# Fitting a minibinder to RedD

A lone tryptophan sits near the end of the last helix of RedD, a protein from Cystobacterineae. Its broad ring marks one end of a site that runs along a stripe of leucines and methionines, flanked by charged residues, to a tyrosine-bearing strand and its neighboring loop. The starting design, a 71-residue minibinder, lays two helices against this surface. All structures and binding effects described here are computed, and experiments would be needed to confirm them.

Target sequence: MNERLNVLVVDDEYPVLVTAAAILSEDFRVMTATNAEAALRLLSQHTFDVLCTDFNMPGRNGIQLLREATTVQPHLSGVLVTGHREYLEKRDKYDAQGLYYLLIKPYQPTQLVELIHRAAESSRLKRMMSSLSSELGAWKRAL

Starting binder sequence: SDPNEEYKKQYKQQAEEMKEMVKALKPLSKPVRKYLKKNWLEIFDLMVELDPDLKDEIDALAEELEETVEN

The two are predicted to dock like this:
Amino acid sequence: MNERLNVLVVDDEYPVLVTAAAILSEDFRVMTATNAEAALRLLSQHTFDVLCTDFNMPGRNGIQLLREATTVQPHLSGVLVTGHREYLEKRDKYDAQGLYYLLIKPYQPTQLVELIHRAAESSRLKRMMSSLSSELGAWKRAL
Amino acid sequence: SDPNEEYKKQYKQQAEEMKEMVKALKPLSKPVRKYLKKNWLEIFDLMVELDPDLKDEIDALAEELEETVEN
Repeated sequence: MNERLNVLVVDDEYPVLVTAAAILSEDFRVMTATNAEAALRLLSQHTFDVLCTDFNMPGRNGIQLLREATTVQPHLSGVLVTGHREYLEKRDKYDAQGLYYLLIKPYQPTQLVELIHRAAESSRLKRMMSSLSSELGAWKRAL
Repeated sequence: SDPNEEYKKQYKQQAEEMKEMVKALKPLSKPVRKYLKKNWLEIFDLMVELDPDLKDEIDALAEELEETVEN
């Protein structure tokens, strides 16, 4: 069974969302949100493999969103999109915790697609390891 | 901390978790160990694809898995 992977793209600029969705929809099922609250609502309603978020957003920034999203969906993998200078100024305030891959603007469409694929594979690994760990636990309890 | 280094730390942590899971096979019966083995090889392949620097460690773990399943 070929199942398309689910990607949530978050950016407060709607034209950016339209462009990213167009790039990614060839390979992925894409949903979009213009802010962190809308993104968290979608995360409560749908399962995603990848959350791709811009860093600089009003209110809750992309790193804060990624931390909350992985609490809601533990196997989710992240992609953080940001300008290099902005990220460097803020990164020490927000511990990354190994929750995302970094995409520095400006980027080519192929860079976005390749990084989303890599994040999706990381999510698949997390799910496979969690499933195996649970099965081992069940067998151990049956001893 | 550097996000690029943090994601590599994640894969290294996952490799350590797999090592513990191979040890967890030992008390199970041989038929059960053989049943579980096939899912592990897929995971190993994915781990090396995600971080090629782990290849030697994963190859050694795959050898340990084979020995644990058969003995």

Each variant makes one or more swaps in the incumbent, the best binder design so far, and is compared with it.

## The binder's loops and the end of helix 2

What does P3Q do in the binder's opening loop? Predicted affinity falls. The proline rests against target Y87, Y100 and L102, whereas the glutamine variant cannot be placed reliably on RedD. A compact, rigid ring may suit this aromatic and aliphatic patch better than a flexible amide does. The starting design remains the incumbent.

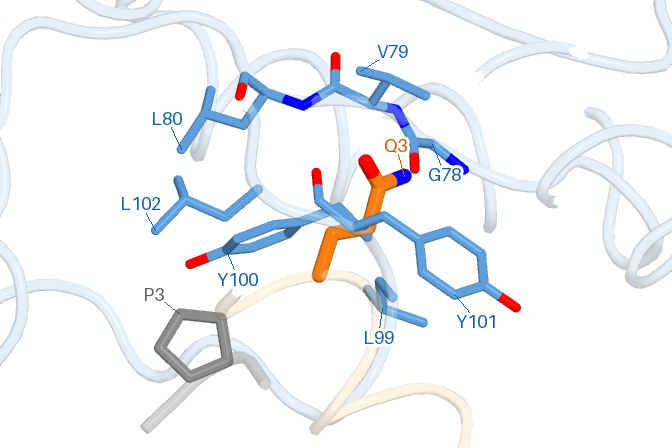
P3Q near target Y100, Y101 and L102, with the old side chain in gray, the new one in orange and target residues in blue. In every panel, a dashed line is a polar contact in that particular model; the discussion ignores those that don't recur across predictions.

How does P27I+L50Y fare, changing the loop between the binder's helices and the end of helix 2? It comes out far behind in the prediction and is dropped. Binder P27 originally meets target L143, while binder L50 lies against target E121, S122 and L125 and makes a backbone hydrogen bond to R118. The variant has no dependable bound arrangement. A looser loop or a crowded tyrosine could be responsible, but the swaps cannot be judged separately.

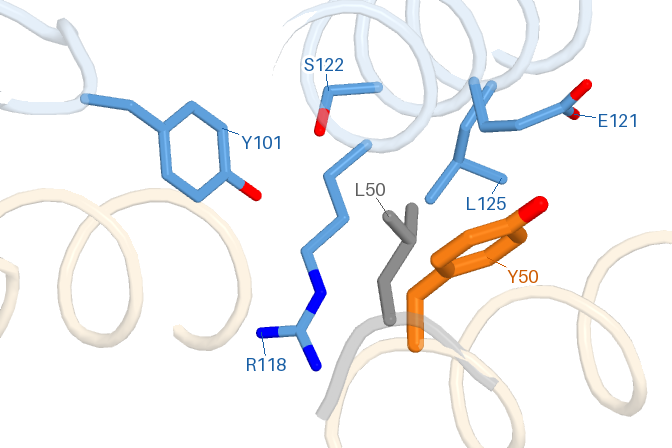
The L50Y swap beside target R118, E121, S122 and L125.

What follows from E6A+L50N, early in helix 1 and late in helix 2? The modelled interaction gets stronger. Binder E6 only grazed target Q97, and its replacement grazes D95 and G98. Binder N50 gives up the leucine's contacts, apart from a light touch on target E121.

Elsewhere, binder A24, N39 and I43 gain packing against target L136, L132 and L125, respectively, while binder Y11 and E42 lose it against target S122 and M128. The helices may settle more favorably, or removing a negative charge may help, but neither swap can claim the credit alone. Both are carried forward in the new incumbent.

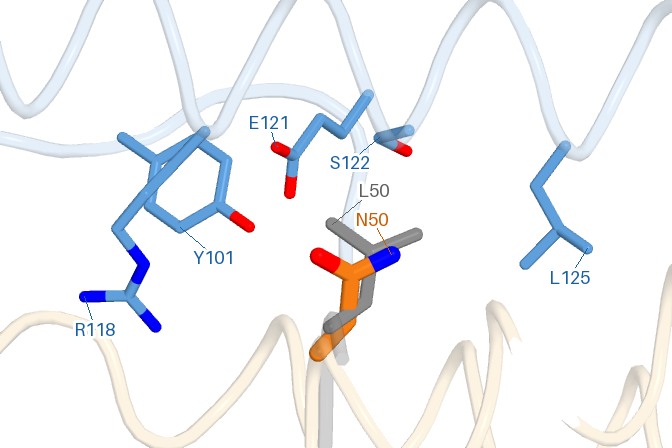
The L50N swap beside target R118, E121, S122 and L125.

## The amino terminus and helix 1

What is the effect of S1E, at the binder's first residue? It is predicted to impair binding, so serine stays. Neither side chain holds a steady contact with the target, which leaves the result unexplained by the contacts.

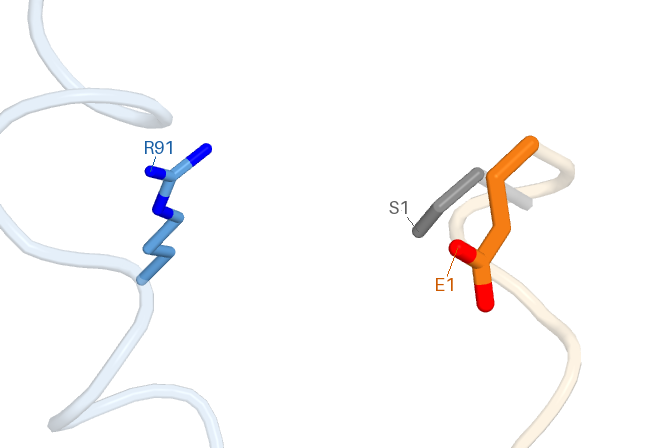
S1E shown with target R91.

How does Q10H, in helix 1, compare with the incumbent? It comes out behind in the prediction and is set aside. The glutamine brushes target G98, S122 and K126, while histidine packs against Q97 and G98. Binder P3 also picks up target I104, but binder A24, P27 and N39 lose their packing on target L136, L143 and L132. A closer fit at one end of the site may come at the expense of hydrophobic contacts at the other.

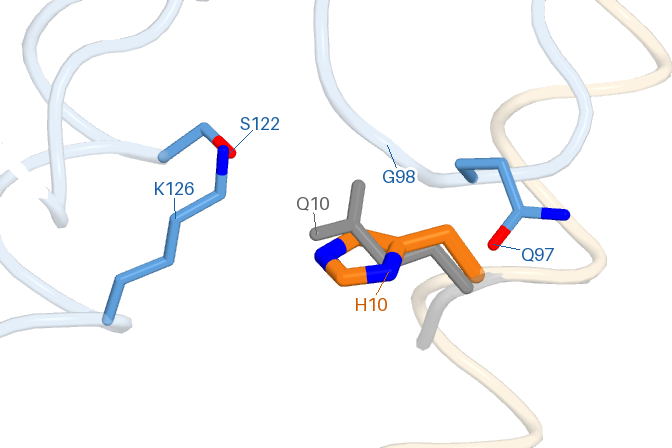
Q10H among target Q97, G98, S122 and K126.

And Q10K, at the same position? Predicted affinity is essentially unchanged. Lysine lies against target G98 but brings its positive charge close to that of target K126. Binder N39 gains a hydrogen bond to target E135, while binder P3 and I43 lose contact with target L102 and L125. The gains and costs plausibly cancel, and the incumbent keeps its glutamine.

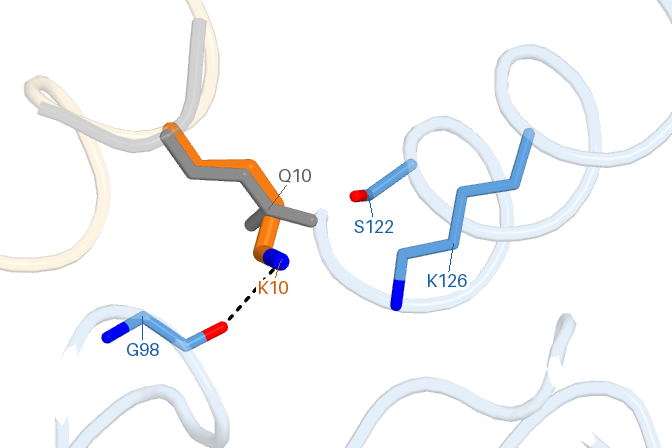
Q10K with target G98, S122 and K126.

What happens with M18F, farther along helix 1? Predicted affinity falls sharply. The binder's methionine nestles against target M129, and with phenylalanine no trustworthy complex emerges. Both residues are hydrophobic, but methionine can bend around its neighbors, and there may be no room here for a rigid ring. Methionine is retained.

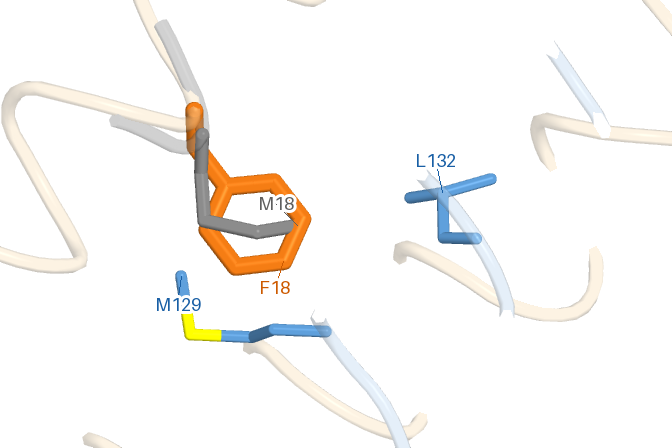
M18F facing target M129 and L132.

## The opening loop together with the helices

Where does P3M+E17S stand, pairing the opening loop with helix 1? Its predicted effect is strongly negative, and neither swap is kept. In the incumbent, binder P3 contacts target Y87 and L102, and binder E17 leans on target M129. The variant's position on RedD is uncertain. Losing proline may hurt, as P3Q suggests, but serine also lacks the length that lets glutamate pack against a methionine.

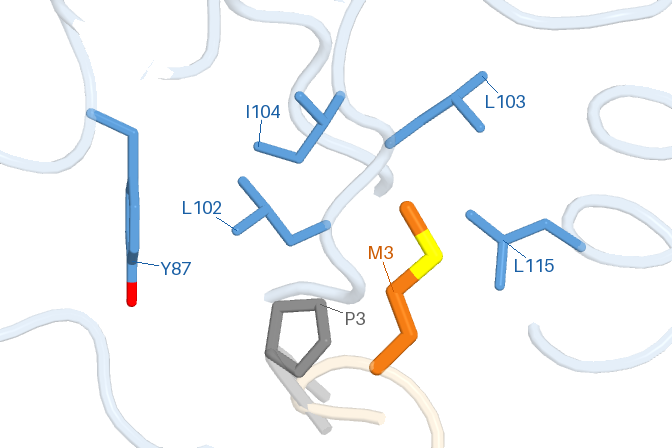
The P3M swap near target Y87, L102, I104 and L115.

What about P3Y+N50L, which puts an aromatic ring in that loop and returns leucine to helix 2? The modelled interaction gets much weaker, and the incumbent stands. The swaps replace the proline that meets target Y87 and L102 and the asparagine that skims target E121, and no reliable new contacts can be assigned. The result agrees with the earlier variants at both positions, though it cannot divide the blame between them.

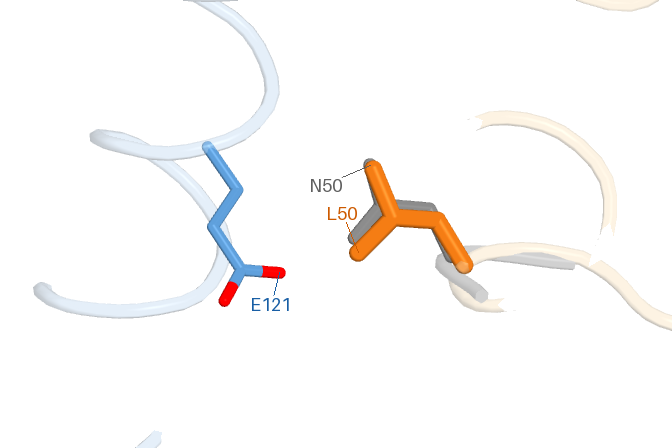
The N50L swap next to target E121.

## The middle of helix 2

What does N39S change in helix 2? Predicted affinity rises, and this variant becomes the incumbent. Serine contacts target L132 just as asparagine did, while binder Y11 and I43 both lose packing against target L125. These contacts do not explain the gain, although a smaller polar side chain might be easier to accommodate beside a leucine.

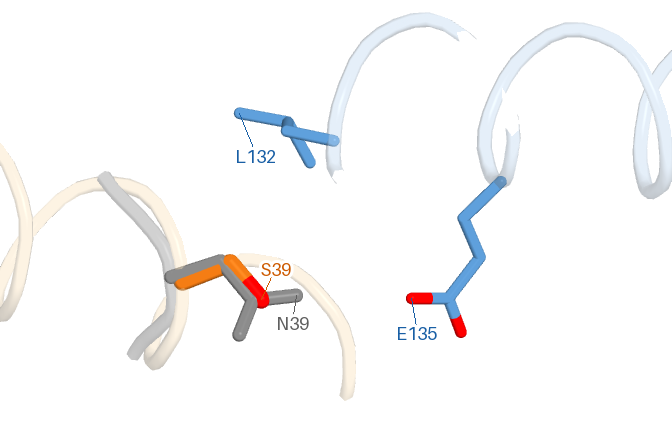
N39S beside target L132 and E135.

How does I43F fare, one helical turn farther on? It is predicted to improve binding and is carried forward. Isoleucine covers target M128, M129 and L132, and phenylalanine keeps those partners while also reaching L125. The ring probably covers more of this hydrophobic stripe, where flexible methionines can mold themselves to an aromatic face.

The binder's amino-terminal end adjusts too. Its N4 gains a backbone hydrogen bond to target R118, and its A6 packs against target A96 and forms a backbone-to-backbone hydrogen bond with G98. These additions appear to help offset the loss of binder Y11's hydrogen bond to target Y101, and of packing by binder A24 and S39 on target L136 and L132.

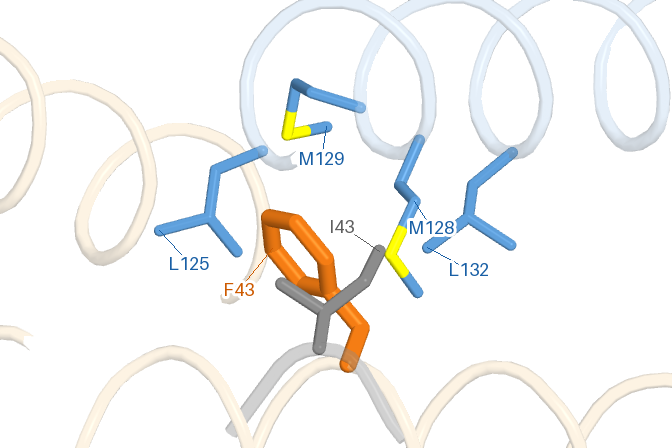
I43F against target L125, M128, M129 and L132.

## Around the connecting loop and along helix 2

What results from L25Y, at the end of helix 1? The variant comes out far behind in the prediction, so leucine stays. That leucine makes only glancing contact with target L136, yet the tyrosine variant has no convincing placement. The leucine may help hold the binder's own helices together, a role that a larger ring with a polar hydroxyl could disturb.

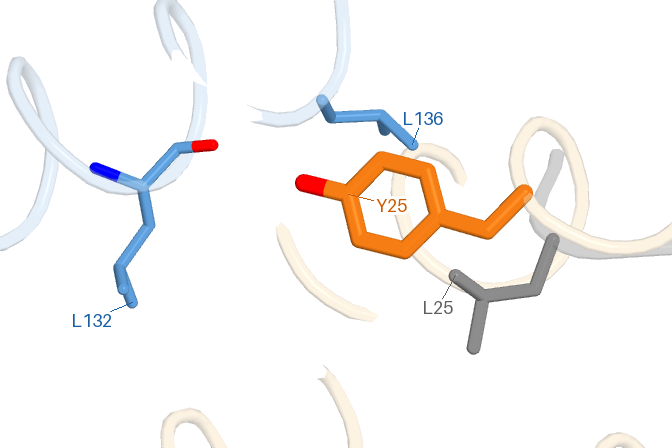
L25Y near target L132 and L136.

What does P27A do in the connecting loop? It comes out about level in the prediction, and the incumbent is unchanged. Proline and alanine both just brush target L143, which suggests that this position does not depend on proline's rigidity.

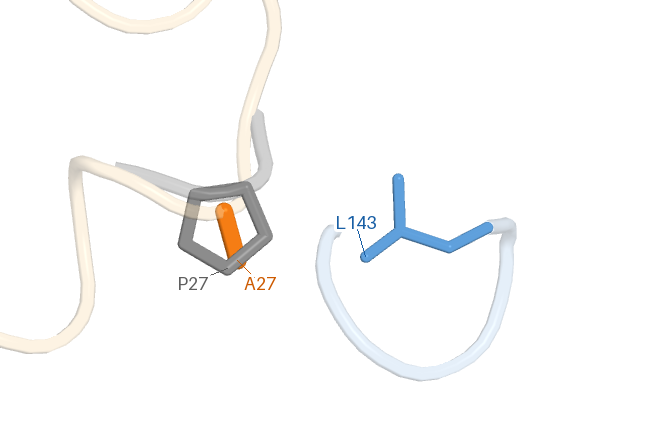
P27A alongside target L143.

How does N50H perform at the end of helix 2? Its predicted effect is negative. In the current incumbent, the asparagine rests on target L125. Histidine keeps that contact and adds both packing and a hydrogen bond to target E121. However, binder N4 loses its backbone hydrogen bond to target R118, and binder A6 loses its hold on target A96 and G98. The larger residue seems to gain local contacts by unsettling the binder's amino-terminal end, and asparagine is retained.

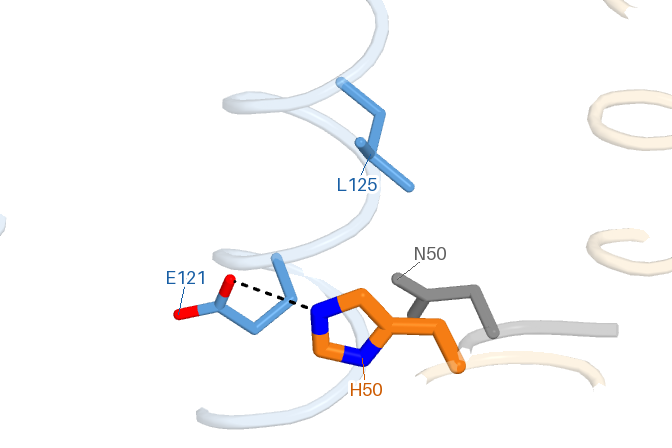
N50H with target E121 and L125.

What is the outcome of V32W, early in helix 2? Predicted affinity falls steeply, and valine is kept. Both side chains pack against target W139. Binder N4 gains a hydrogen bond to target R118, but binder A6, K9 and L28 lose packing on target A96, Q97 and K140. Tryptophans can pair favorably, but here the added bulk may shift the binder enough to loosen both ends of the interface.

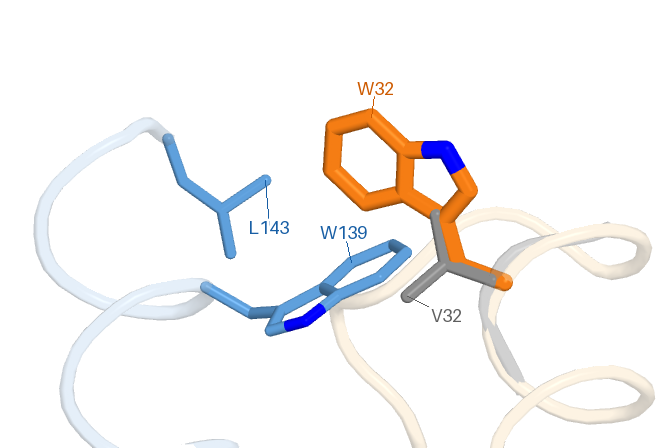
V32W beside target W139 and L143.

And L36D, a turn along the same helix? It is predicted to impair binding severely and is not adopted. Leucine lies against target E135 and W139, whereas the aspartate variant cannot be positioned with confidence. The likely cost is twofold: the target's tryptophan loses a hydrophobic partner, and a negative charge arrives beside its glutamate.

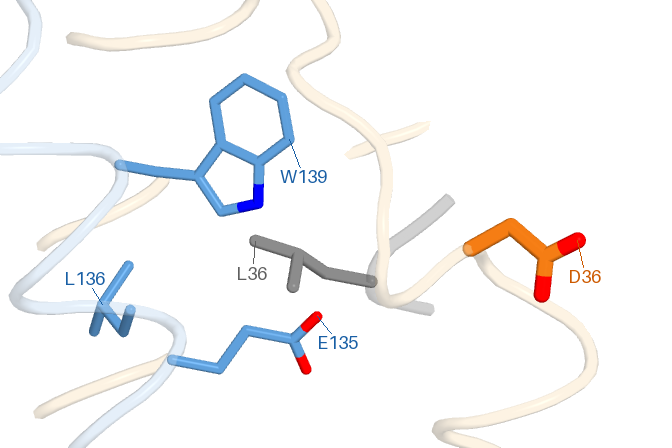
L36D near target E135, L136 and W139.

## The whole interface

The best design overall carries E6A+N39S+I43F+L50N. It comes out far ahead of the start in the prediction, and its interface is modelled with confidence.

Final binder sequence: SDPNEAYKKQYKQQAEEMKEMVKALKPLSKPVRKYLKKSWLEFFDLMVENDPDLKDEIDALAEELEETVEN

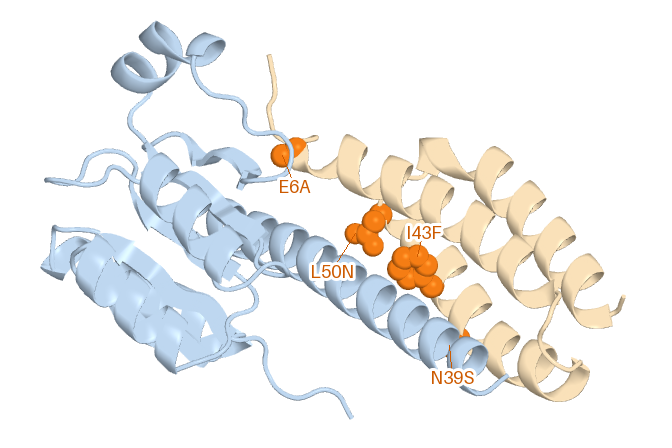
The whole final complex, with RedD in pale blue, the binder in pale orange and side chains that differ from the start as orange spheres.

The predictions favor a binder that covers RedD's hydrophobic stripe with side chains of well-matched size. At the center, binder F43 spans target L125, M128, M129 and L132, with binder M18, M21 and W40 extending the nonpolar surface. Around target W139, the favored arrangement uses aliphatic residues at binder positions 28, 32 and 36, while binder Y35 hydrogen bonds to target E135.

At the other end, binder P3 rests on target L102, and binder N4, A6 and K9 form hydrogen bonds involving backbone atoms. Binder Y7 packs between the target's strands and helix and hydrogen bonds to the backbone of G78, L99 and Y100, although no swap tests its contribution. Along helix 2, the predictions favor modest polar residues, with serine at position 39 and asparagine at 50.

They disfavor replacing the binder's proline at position 3, putting aromatic bulk at 18, 25 or 32, histidine at 10 or 50, or an acid at 1 or 36. A larger side chain is favored where it extends hydrophobic coverage while leaving both ends of the interface seated.